# Shaping a minibinder around a tryptophan on Lar

A tryptophan sits on a helix of the restriction alleviation protein Lar, from Actinomycetes, amid aliphatic side chains and scattered charges. Our 70-residue minibinder meets this surface mainly through its first two helices.

Target sequence: MTLLPAVRSRDEADLYLELHPCPRCGSMEATWEEAPTAQGTRPAYRYSGHCADCGDRREFVFALPEGQPAPAAPGPHPTTRFGGPQPSALLDPGEWLLVADWCGEASEVAERQGDDAEAADLRWTAVAAMEEVRKFVPAGGDVIPESAFWSTRGRTVYQRDPGRFRRRRLEVIRDFYLNDMPWSPS

Starting binder: SLYREMFEAVNGYLNKAQKKFVRRALFKAIFNSLGDPEELIKAGRKVLEKFSPDVKAKGEAVIARWKASQ

Backbone model:
């Protein structure tokens, strides 16, 4: 049983589960039971269940930030939904950029089909993912260093176009997704 | 892109839950394949197997057009 890095929020955990479908059959469907747990003295949080299609046991155990009994509930602002303020320990900046790119494209498709609520949700998620990429820019710096890309997937994204990971480029893309979106907490 | 064209070809014939399923399946394929055309086609065909022959035929037409344009 492998302890995963610290998860910052429920939304981050849910995304991670979605990105890791059943290894046997590829199903994204499972009913998850959640429980606090521990690895020695380190608090952790367990998602467990069975694949809805093939029945195989599924399990994820995340470390938790110090002082947290569970992944944080979402805050009121959609752009911080994945947690923080620290950068993710679960997905690197290349992987977050993939999330943003896909959500942006899916939003355009939903908009063309007249599904405005879905389109808005996807655009807000794209903004949130762009904010996760931005968190990897060092304080006082202008670019995400190559050393921040710890995954094979993220390094591939970086190598295709390193210029995408400059602060100003990230801000332009985020602002593009933010245009035309009203948001008001009730 | 192939992912956009496939999504549009099948999504318009689906209820809300089916649209969400297709979106999630294609997301997984994009995320894990990094856009590799052969892996995207494979994932798209797997998704199409879940739907009616009419939806499947529309999806295969998208794949054929995309391949011809490469």
């Amino acid at each position: 049983m492998t302890l995963l890095p610290a998860v910052r929020s429920r939304d981050e955990a849910d995304l991670y589960l979605e990105l890791h479908p059943c290894p046997r059959c590829g199903s994204m469907e499972a009913t998850w039971e959640e429980a606090p747990t521990a690895q020695g003295t380190r608090p952790a949080y367990r998602y467990s269940g069975h694949c809805a299609d093939c029945g195989d046991r599924r399990e994820f155990v995340f470390a938790l930030p110090e002082g947290q009994p569970a992944p944080a509930a979402p805050g009121p602002h959609p752009t911080t939904r994945f947690g923080g303020p620290q950068p993710s320990a679960l997905l690197d900046p290349g992987e977050w950029l993939l999330v943003a790119d896909w959500c942006g494209e899916a939003s355009e498709v939903a908009e063309r089909q007249g599904d405005d609520a879905e389109a808005a949700d996807l655009r807000w998620t794209a903004v949130a993912a762009m904010e996760e990429v931005r968190k990897f820019v060092p304080a006082g710096g202008d670019v995400i260093p190559e050393s921040a890309f710890w995954s094979t997937r993220g390094r591939t994204v970086y190598q295709r176009d390193p210029g995408r990971f400059r602060r100003r480029r990230l801000e332009v893309i985020r602002d593009f997704y933010l245009n035309d979106m009203p948001w008001s907490p009730s | 892109s192939l992912y956009r064209e496939m999504f549009e070809a099948v999504n318009g014939y689906l209820n809300k839950a089916q649209k969400k399923f297709v979106r999630r399946a294609l997301f997984k394929a994009i995320f894990n394949s990094l856009g590799d055309p052969e892996e995207l086609i494979k994932a798209g065909r797997k998704v199409l197997e879940k739907f009616s022959p009419d939806v499947k035929a529309k999806g295969e037409a998208v794949i054929a057009r995309w391949k011809a344009s490469q």

All structures and binding effects here come from computation rather than experiment. Each mutant is made from, and compared with, the incumbent: the best design so far, initially the starting binder. Edits are always to the binder.

## 1. Phe31Pro

Problem: What does Phe31Pro do in helix 2?

Solution: Predicted binding is greatly reduced. Phe31 lies against the target's Leu19, Glu95, Leu98 and Arg153, and its backbone hydrogen-bonds to Arg153. The mutant cannot be placed reliably, but proline removes the aromatic ring and probably distorts the helix.

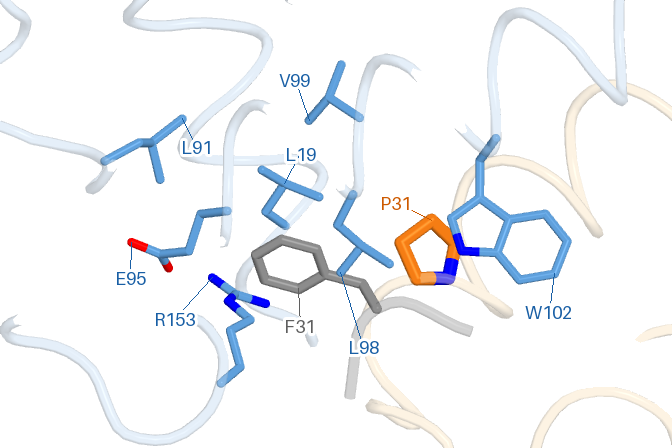
Phe31Pro, with the old side chain gray, the new one orange, and target residues including Leu19, Leu98 and Arg153 blue. Each close-up shows one of several predicted models, with close polar atoms joined by dashes; the discussion ignores those that don't recur across predictions.

## 2. Arg23Lys

Problem: How does the charge-preserving Arg23Lys fare in helix 2?

Solution: It is a far poorer predicted binder, with no dependable pose. Arg23 touches the target's Trp102, Ala106 and Leu122 and forms a salt bridge with Glu118. Positive charge alone apparently cannot replace arginine's reach and flat tip.

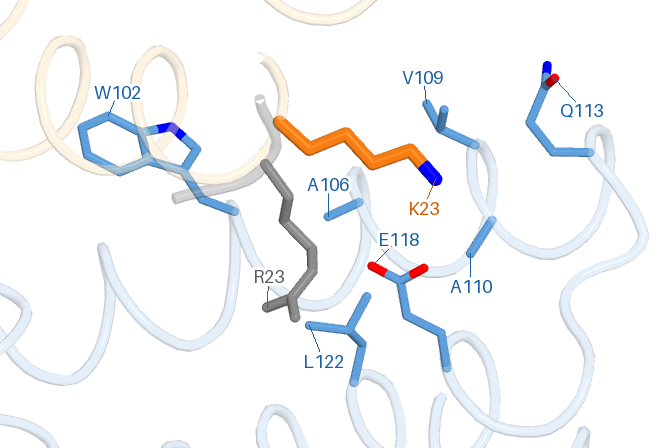
Arg23Lys beside target Trp102, Glu118 and Leu122.

## 3. Phe31Thr

Problem: What follows from Phe31Thr?

Solution: The modelled interaction gets much weaker, and its geometry is uncertain. Small, polar threonine probably cannot cover the target's Leu19 and Leu98 as the ring does.

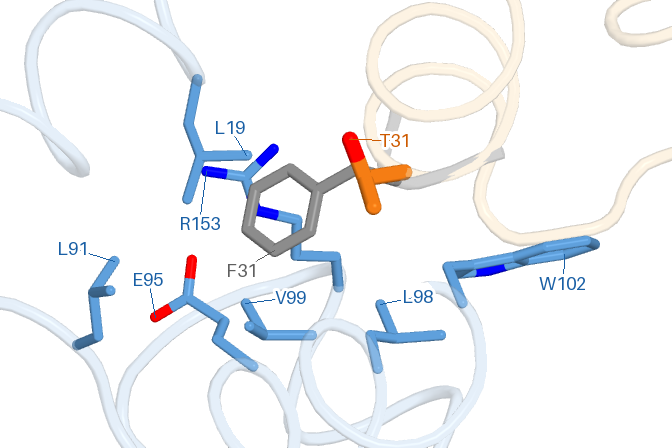
Phe31Thr near target Leu19, Leu98 and Arg153.

## 4. Tyr3Arg

Problem: Does Tyr3Arg suit helix 1?

Solution: It is predicted to weaken binding. Tyr3 rests on the target's Trp102 and Glu105. Arginine could in principle pair with that glutamate, but its placement is unresolved, and aromatic packing may matter more.

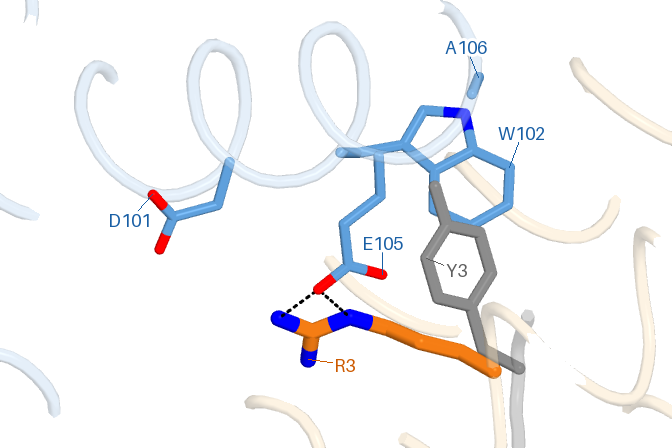
Tyr3Arg with target Trp102 and Glu105.

## 5. Phe27Val

Problem: What happens with Phe27Val, midway along helix 2?

Solution: Predicted binding is reduced. Phe27 nestles among the target's Leu19, Leu15, Val99 and Trp102. No trustworthy pose emerges for valine, which is hydrophobic but probably too short to span them.

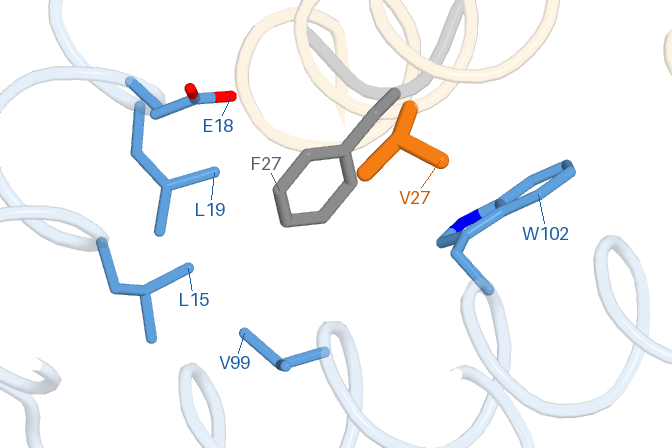
Phe27Val among target Leu15, Leu19, Val99 and Trp102.

## 6. Arg4Glu/Arg24Tyr/Phe27Asn/Phe31Tyr

Problem: How does Arg4Glu/Arg24Tyr/Phe27Asn/Phe31Tyr perform across helices 1 and 2?

Solution: It is predicted to destabilize the complex greatly. In the incumbent, Arg4 pairs with the target's Glu108, and Arg24 with its Glu18 and Glu29. The edits remove both positive charges and make both phenylalanine positions more polar. The new contacts are uncertain, and no single edit can be blamed.

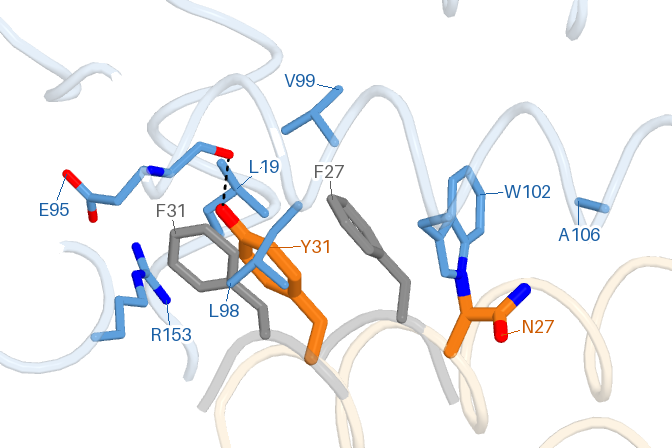
Phe27Asn/Phe31Tyr near target Leu19, Trp102 and Arg153.

## 7. Ser1Phe

Problem: What does Ser1Phe do at the N-terminus?

Solution: The modelled interaction gets weaker. Ser1 hydrogen-bonds to the target's Glu105. Losing the hydroxyl may be the cost, though the mutant's position is too uncertain to tell.

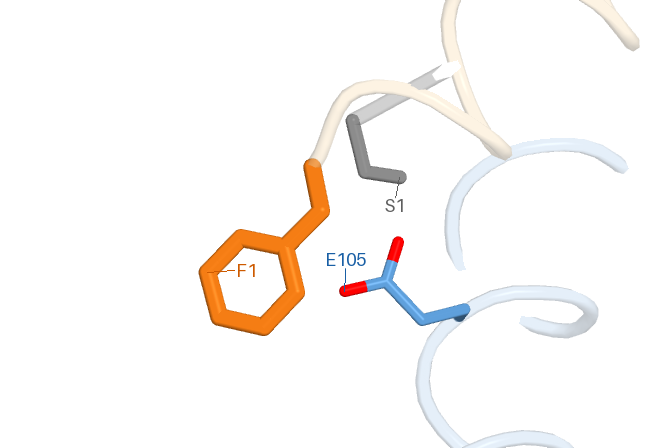
Ser1Phe beside target Glu105.

## 8. Phe27Ile

Problem: Is Phe27Ile a match for this surface?

Solution: The mutant is a poorer predicted binder and lacks a settled pose. Isoleucine is larger than valine, yet presumably still misses the ring's broad contact with the target's Trp102.

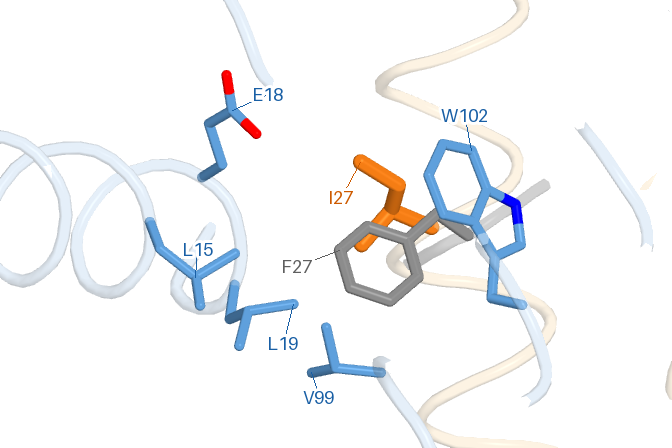
Phe27Ile with target Leu19, Val99 and Trp102.

## 9. Phe31Lys

Problem: What comes of a long, flexible side chain in Phe31Lys?

Solution: Predicted binding is sharply reduced. No reliable arrangement is found, but in the old one lysine would bring charge near the target's leucines and Arg153, perhaps outweighing any attraction to Glu95.

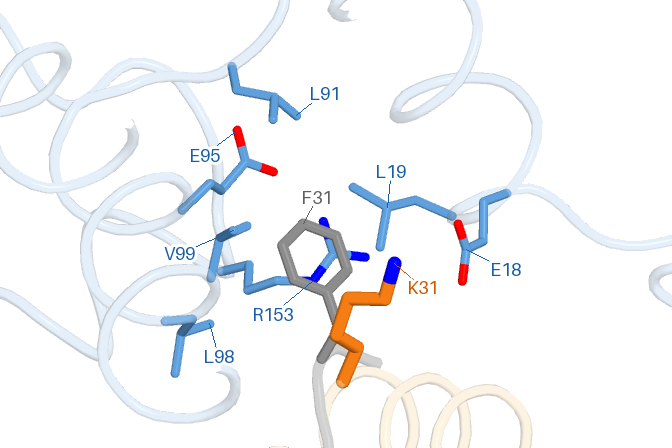
Phe31Lys laid onto the incumbent's pose, near target Glu95, Leu98 and Arg153.

## 10. Phe7Trp

Problem: How does helix 1 take the larger ring of Phe7Trp?

Solution: Predicted binding is essentially unchanged, so Phe7 stays. Either ring leans on the target's Val109, and the extra bulk finds no new partner.

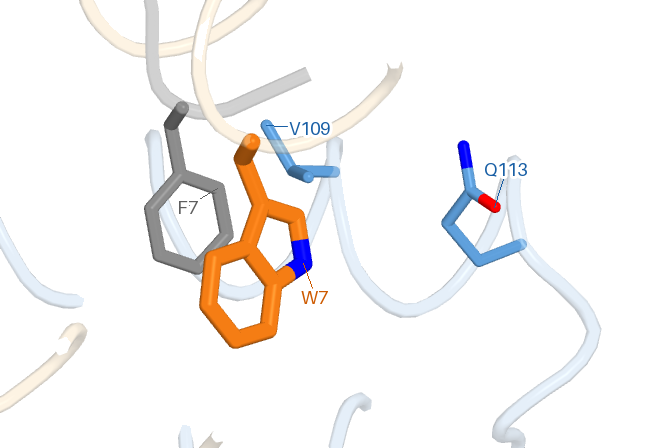
Phe7Trp beside target Val109 and Gln113.

## 11. Phe31Ser

Problem: Where does Phe31Ser rank?

Solution: It is a much poorer predicted binder, with unresolved contacts. Like threonine, serine probably leaves the target's Leu19 and Leu98 uncovered.

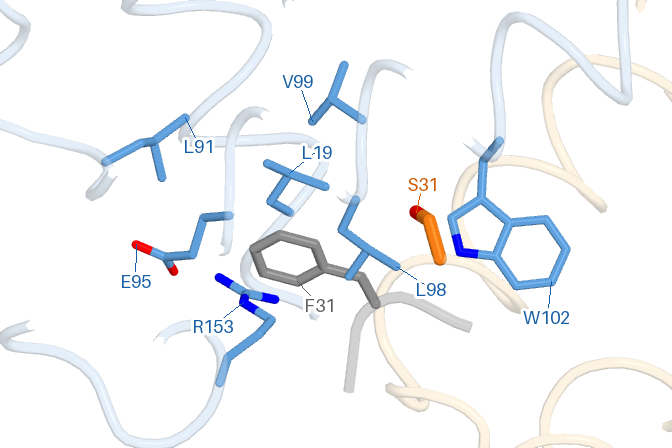
Phe31Ser near target Leu19, Leu98 and Arg153.

## 12. Phe27Tyr

Problem: What does the added hydroxyl of Phe27Tyr do?

Solution: It is predicted to destabilize the complex. The ring remains, but the hydroxyl may be too bulky or polar beside the target's Leu15, Leu19 and Val99. Without a credible pose, that remains an inference.

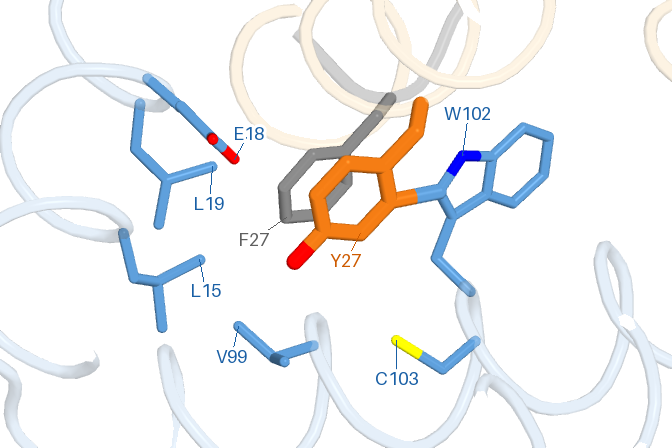
Phe27Tyr among target Leu15, Leu19, Val99 and Trp102.

## 13. Ala25Leu

Problem: What is the effect of Ala25Leu in helix 2?

Solution: The modelled interaction stays about the same, and Ala25 is kept. Alanine only grazes the target's Met28, whereas leucine settles against it, to no evident benefit.

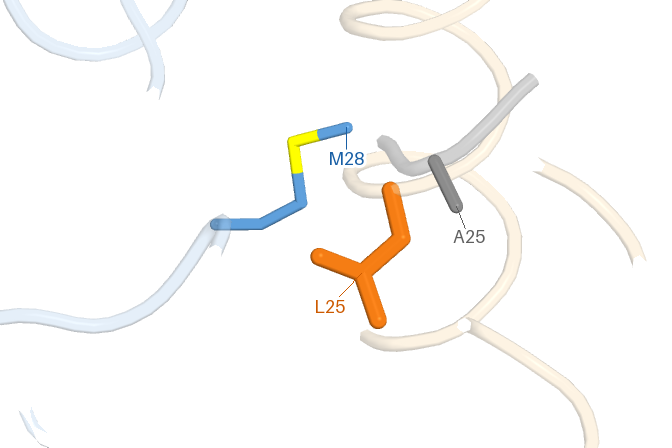
Ala25Leu beside target Met28.

## 14. Asn11Gly

Problem: What happens when Asn11Gly removes a side chain from helix 1?

Solution: Predicted binding is greatly improved, and this mutant becomes the incumbent. Asn11 touches and hydrogen-bonds to the target's Gln113, which glycine hardly reaches. The binder's Phe7 now meets Gln113, and its Lys19 forms a salt bridge with target Asp115. Meanwhile, Tyr3 loses contact with target Glu105, and Phe27 with target Leu15. Glycine usually costs helix stability, so the gain may come from room for the binder to settle differently.

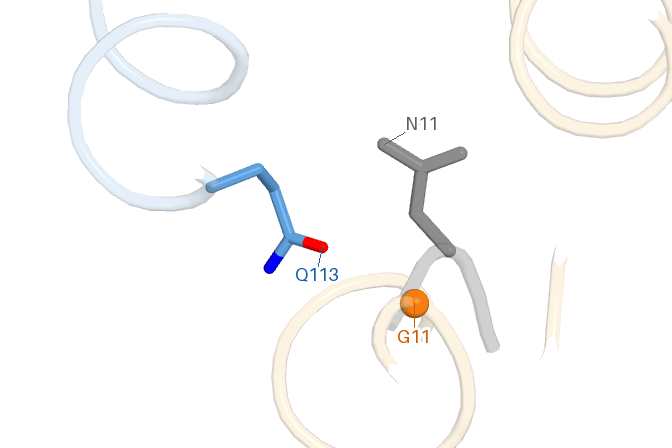
Asn11Gly opposite target Gln113.

## 15. Arg23Ala

Problem: With Gly11 in place, how does Arg23Ala fare?

Solution: It is predicted to weaken binding. Alanine just brushes the target's Trp102 and gives up Ala106, Leu122 and the Glu118 salt bridge. The binder's Ile30 also loses Trp102, although Tyr3 regains target Glu105. Position 23 seems to need a large side chain of suitable shape.

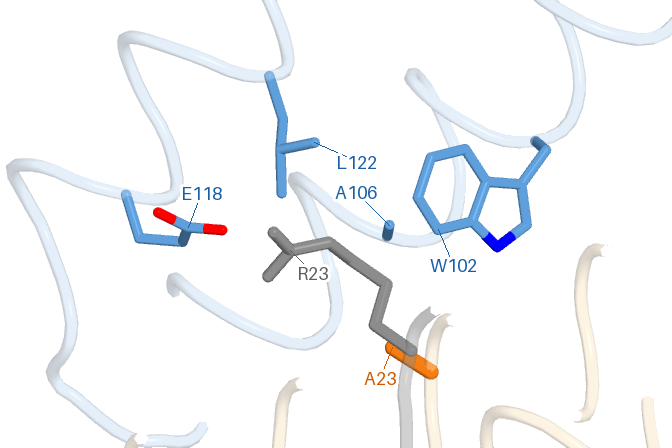
Arg23Ala with target Trp102, Ala106, Glu118 and Leu122.

## 16. Phe27Ile with Gly11

Problem: How does Phe27Ile behave in the current incumbent?

Solution: The modelled interaction gets much weaker. Phenylalanine reaches the target's Leu19, Val99 and Trp102, while isoleucine keeps only Trp102. The binder's Phe31 picks up Val99, apparently without making up the loss.

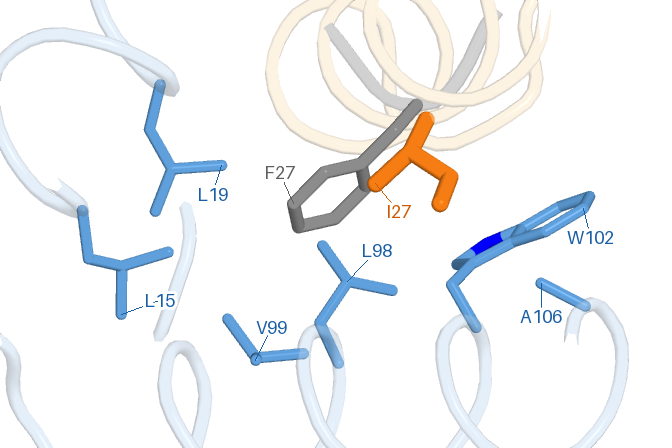
Phe27Ile among target Leu19, Val99 and Trp102.

## 17. Phe7Met

Problem: What does trading a ring for a flexible chain do in Phe7Met?

Solution: It is predicted to strengthen binding, and Met7 joins Gly11 in the incumbent. Methionine keeps the contact with the target's Val109 and the backbone hydrogen bond to Gln113, but no longer lies against Gln113. The contacts do not explain the gain.

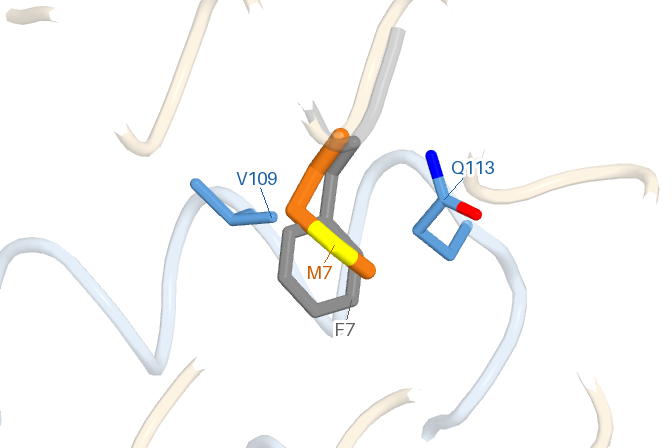
Phe7Met beside target Val109 and Gln113.

## 18. Val10Ile/Arg23Tyr/Lys28Gln/Ile30Arg

Problem: What is the combined effect of Val10Ile/Arg23Tyr/Lys28Gln/Ile30Arg?

Solution: The mutant is a better predicted binder, and all four edits are kept. Tyr23 gives up the salt bridge to the target's Glu118, retains Trp102, Ala106 and Leu122, and adds a hydrogen bond to Trp102. Further along helix 2, Arg30 rests on Trp102 as isoleucine does, while also pairing with target Glu105. Gln28 keeps the target's Pro21 and Met28 but loses a hydrogen bond to its Gly26 backbone. Position 10, in helix 1, makes no lasting target contact either way.

Elsewhere, Phe27 gains target Leu15 and Glu18, Phe31 gains target Val99, and Arg24 loses its salt bridge to Glu18. The new bonds around Trp102 may help, but no edit can be credited alone.

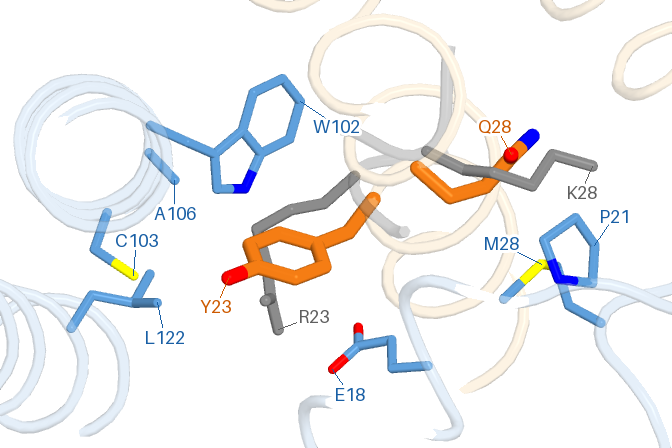
Arg23Tyr/Lys28Gln with target Pro21, Met28, Trp102 and Leu122.

## What this target wants

The best design carries Phe7Met/Val10Ile/Asn11Gly/Arg23Tyr/Lys28Gln/Ile30Arg and is a far better predicted binder than the start.

Final binder: SLYREMMEAIGGYLNKAQKKFVYRALFQARFNSLGDPEELIKAGRKVLEKFSPDVKAKGEAVIARWKASQ

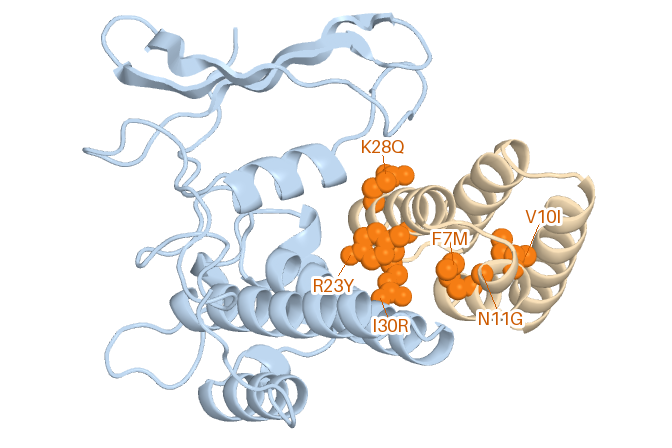
The final complex, with the target pale blue, the binder pale orange and side chains that differ from the start as orange spheres.

The predictions favor phenylalanine at binder positions 27 and 31, covering the hydrophobic patch around the target's Leu19, Leu98, Val99 and Trp102. Every replacement tried reduces predicted binding. That argues against branched aliphatic residues or tyrosine at 27, and against proline, lysine or small polar residues at 31.

Around Trp102, they favor broad, flat side chains: tyrosine over arginine at binder position 3, and arginine over lysine or alanine at 23. Tyr23 and Arg30 also appear suitable, though their support comes only as a group with Ile10 and Gln28.

Facing the target's Val109 and Gln113, the models prefer methionine at 7 and, above all, glycine over asparagine at 11. Extra bulk at 7 or 25 brings no predicted gain.

Polar contacts complete the modelled interface. Ser1, which bonds to target Glu105, is preferred to phenylalanine. The binder's Arg4, Glu8, Lys19 and Arg24 pair with the target's Glu108, Arg112, Asp115 and Glu29, respectively, although no mutant isolates what each salt bridge is worth.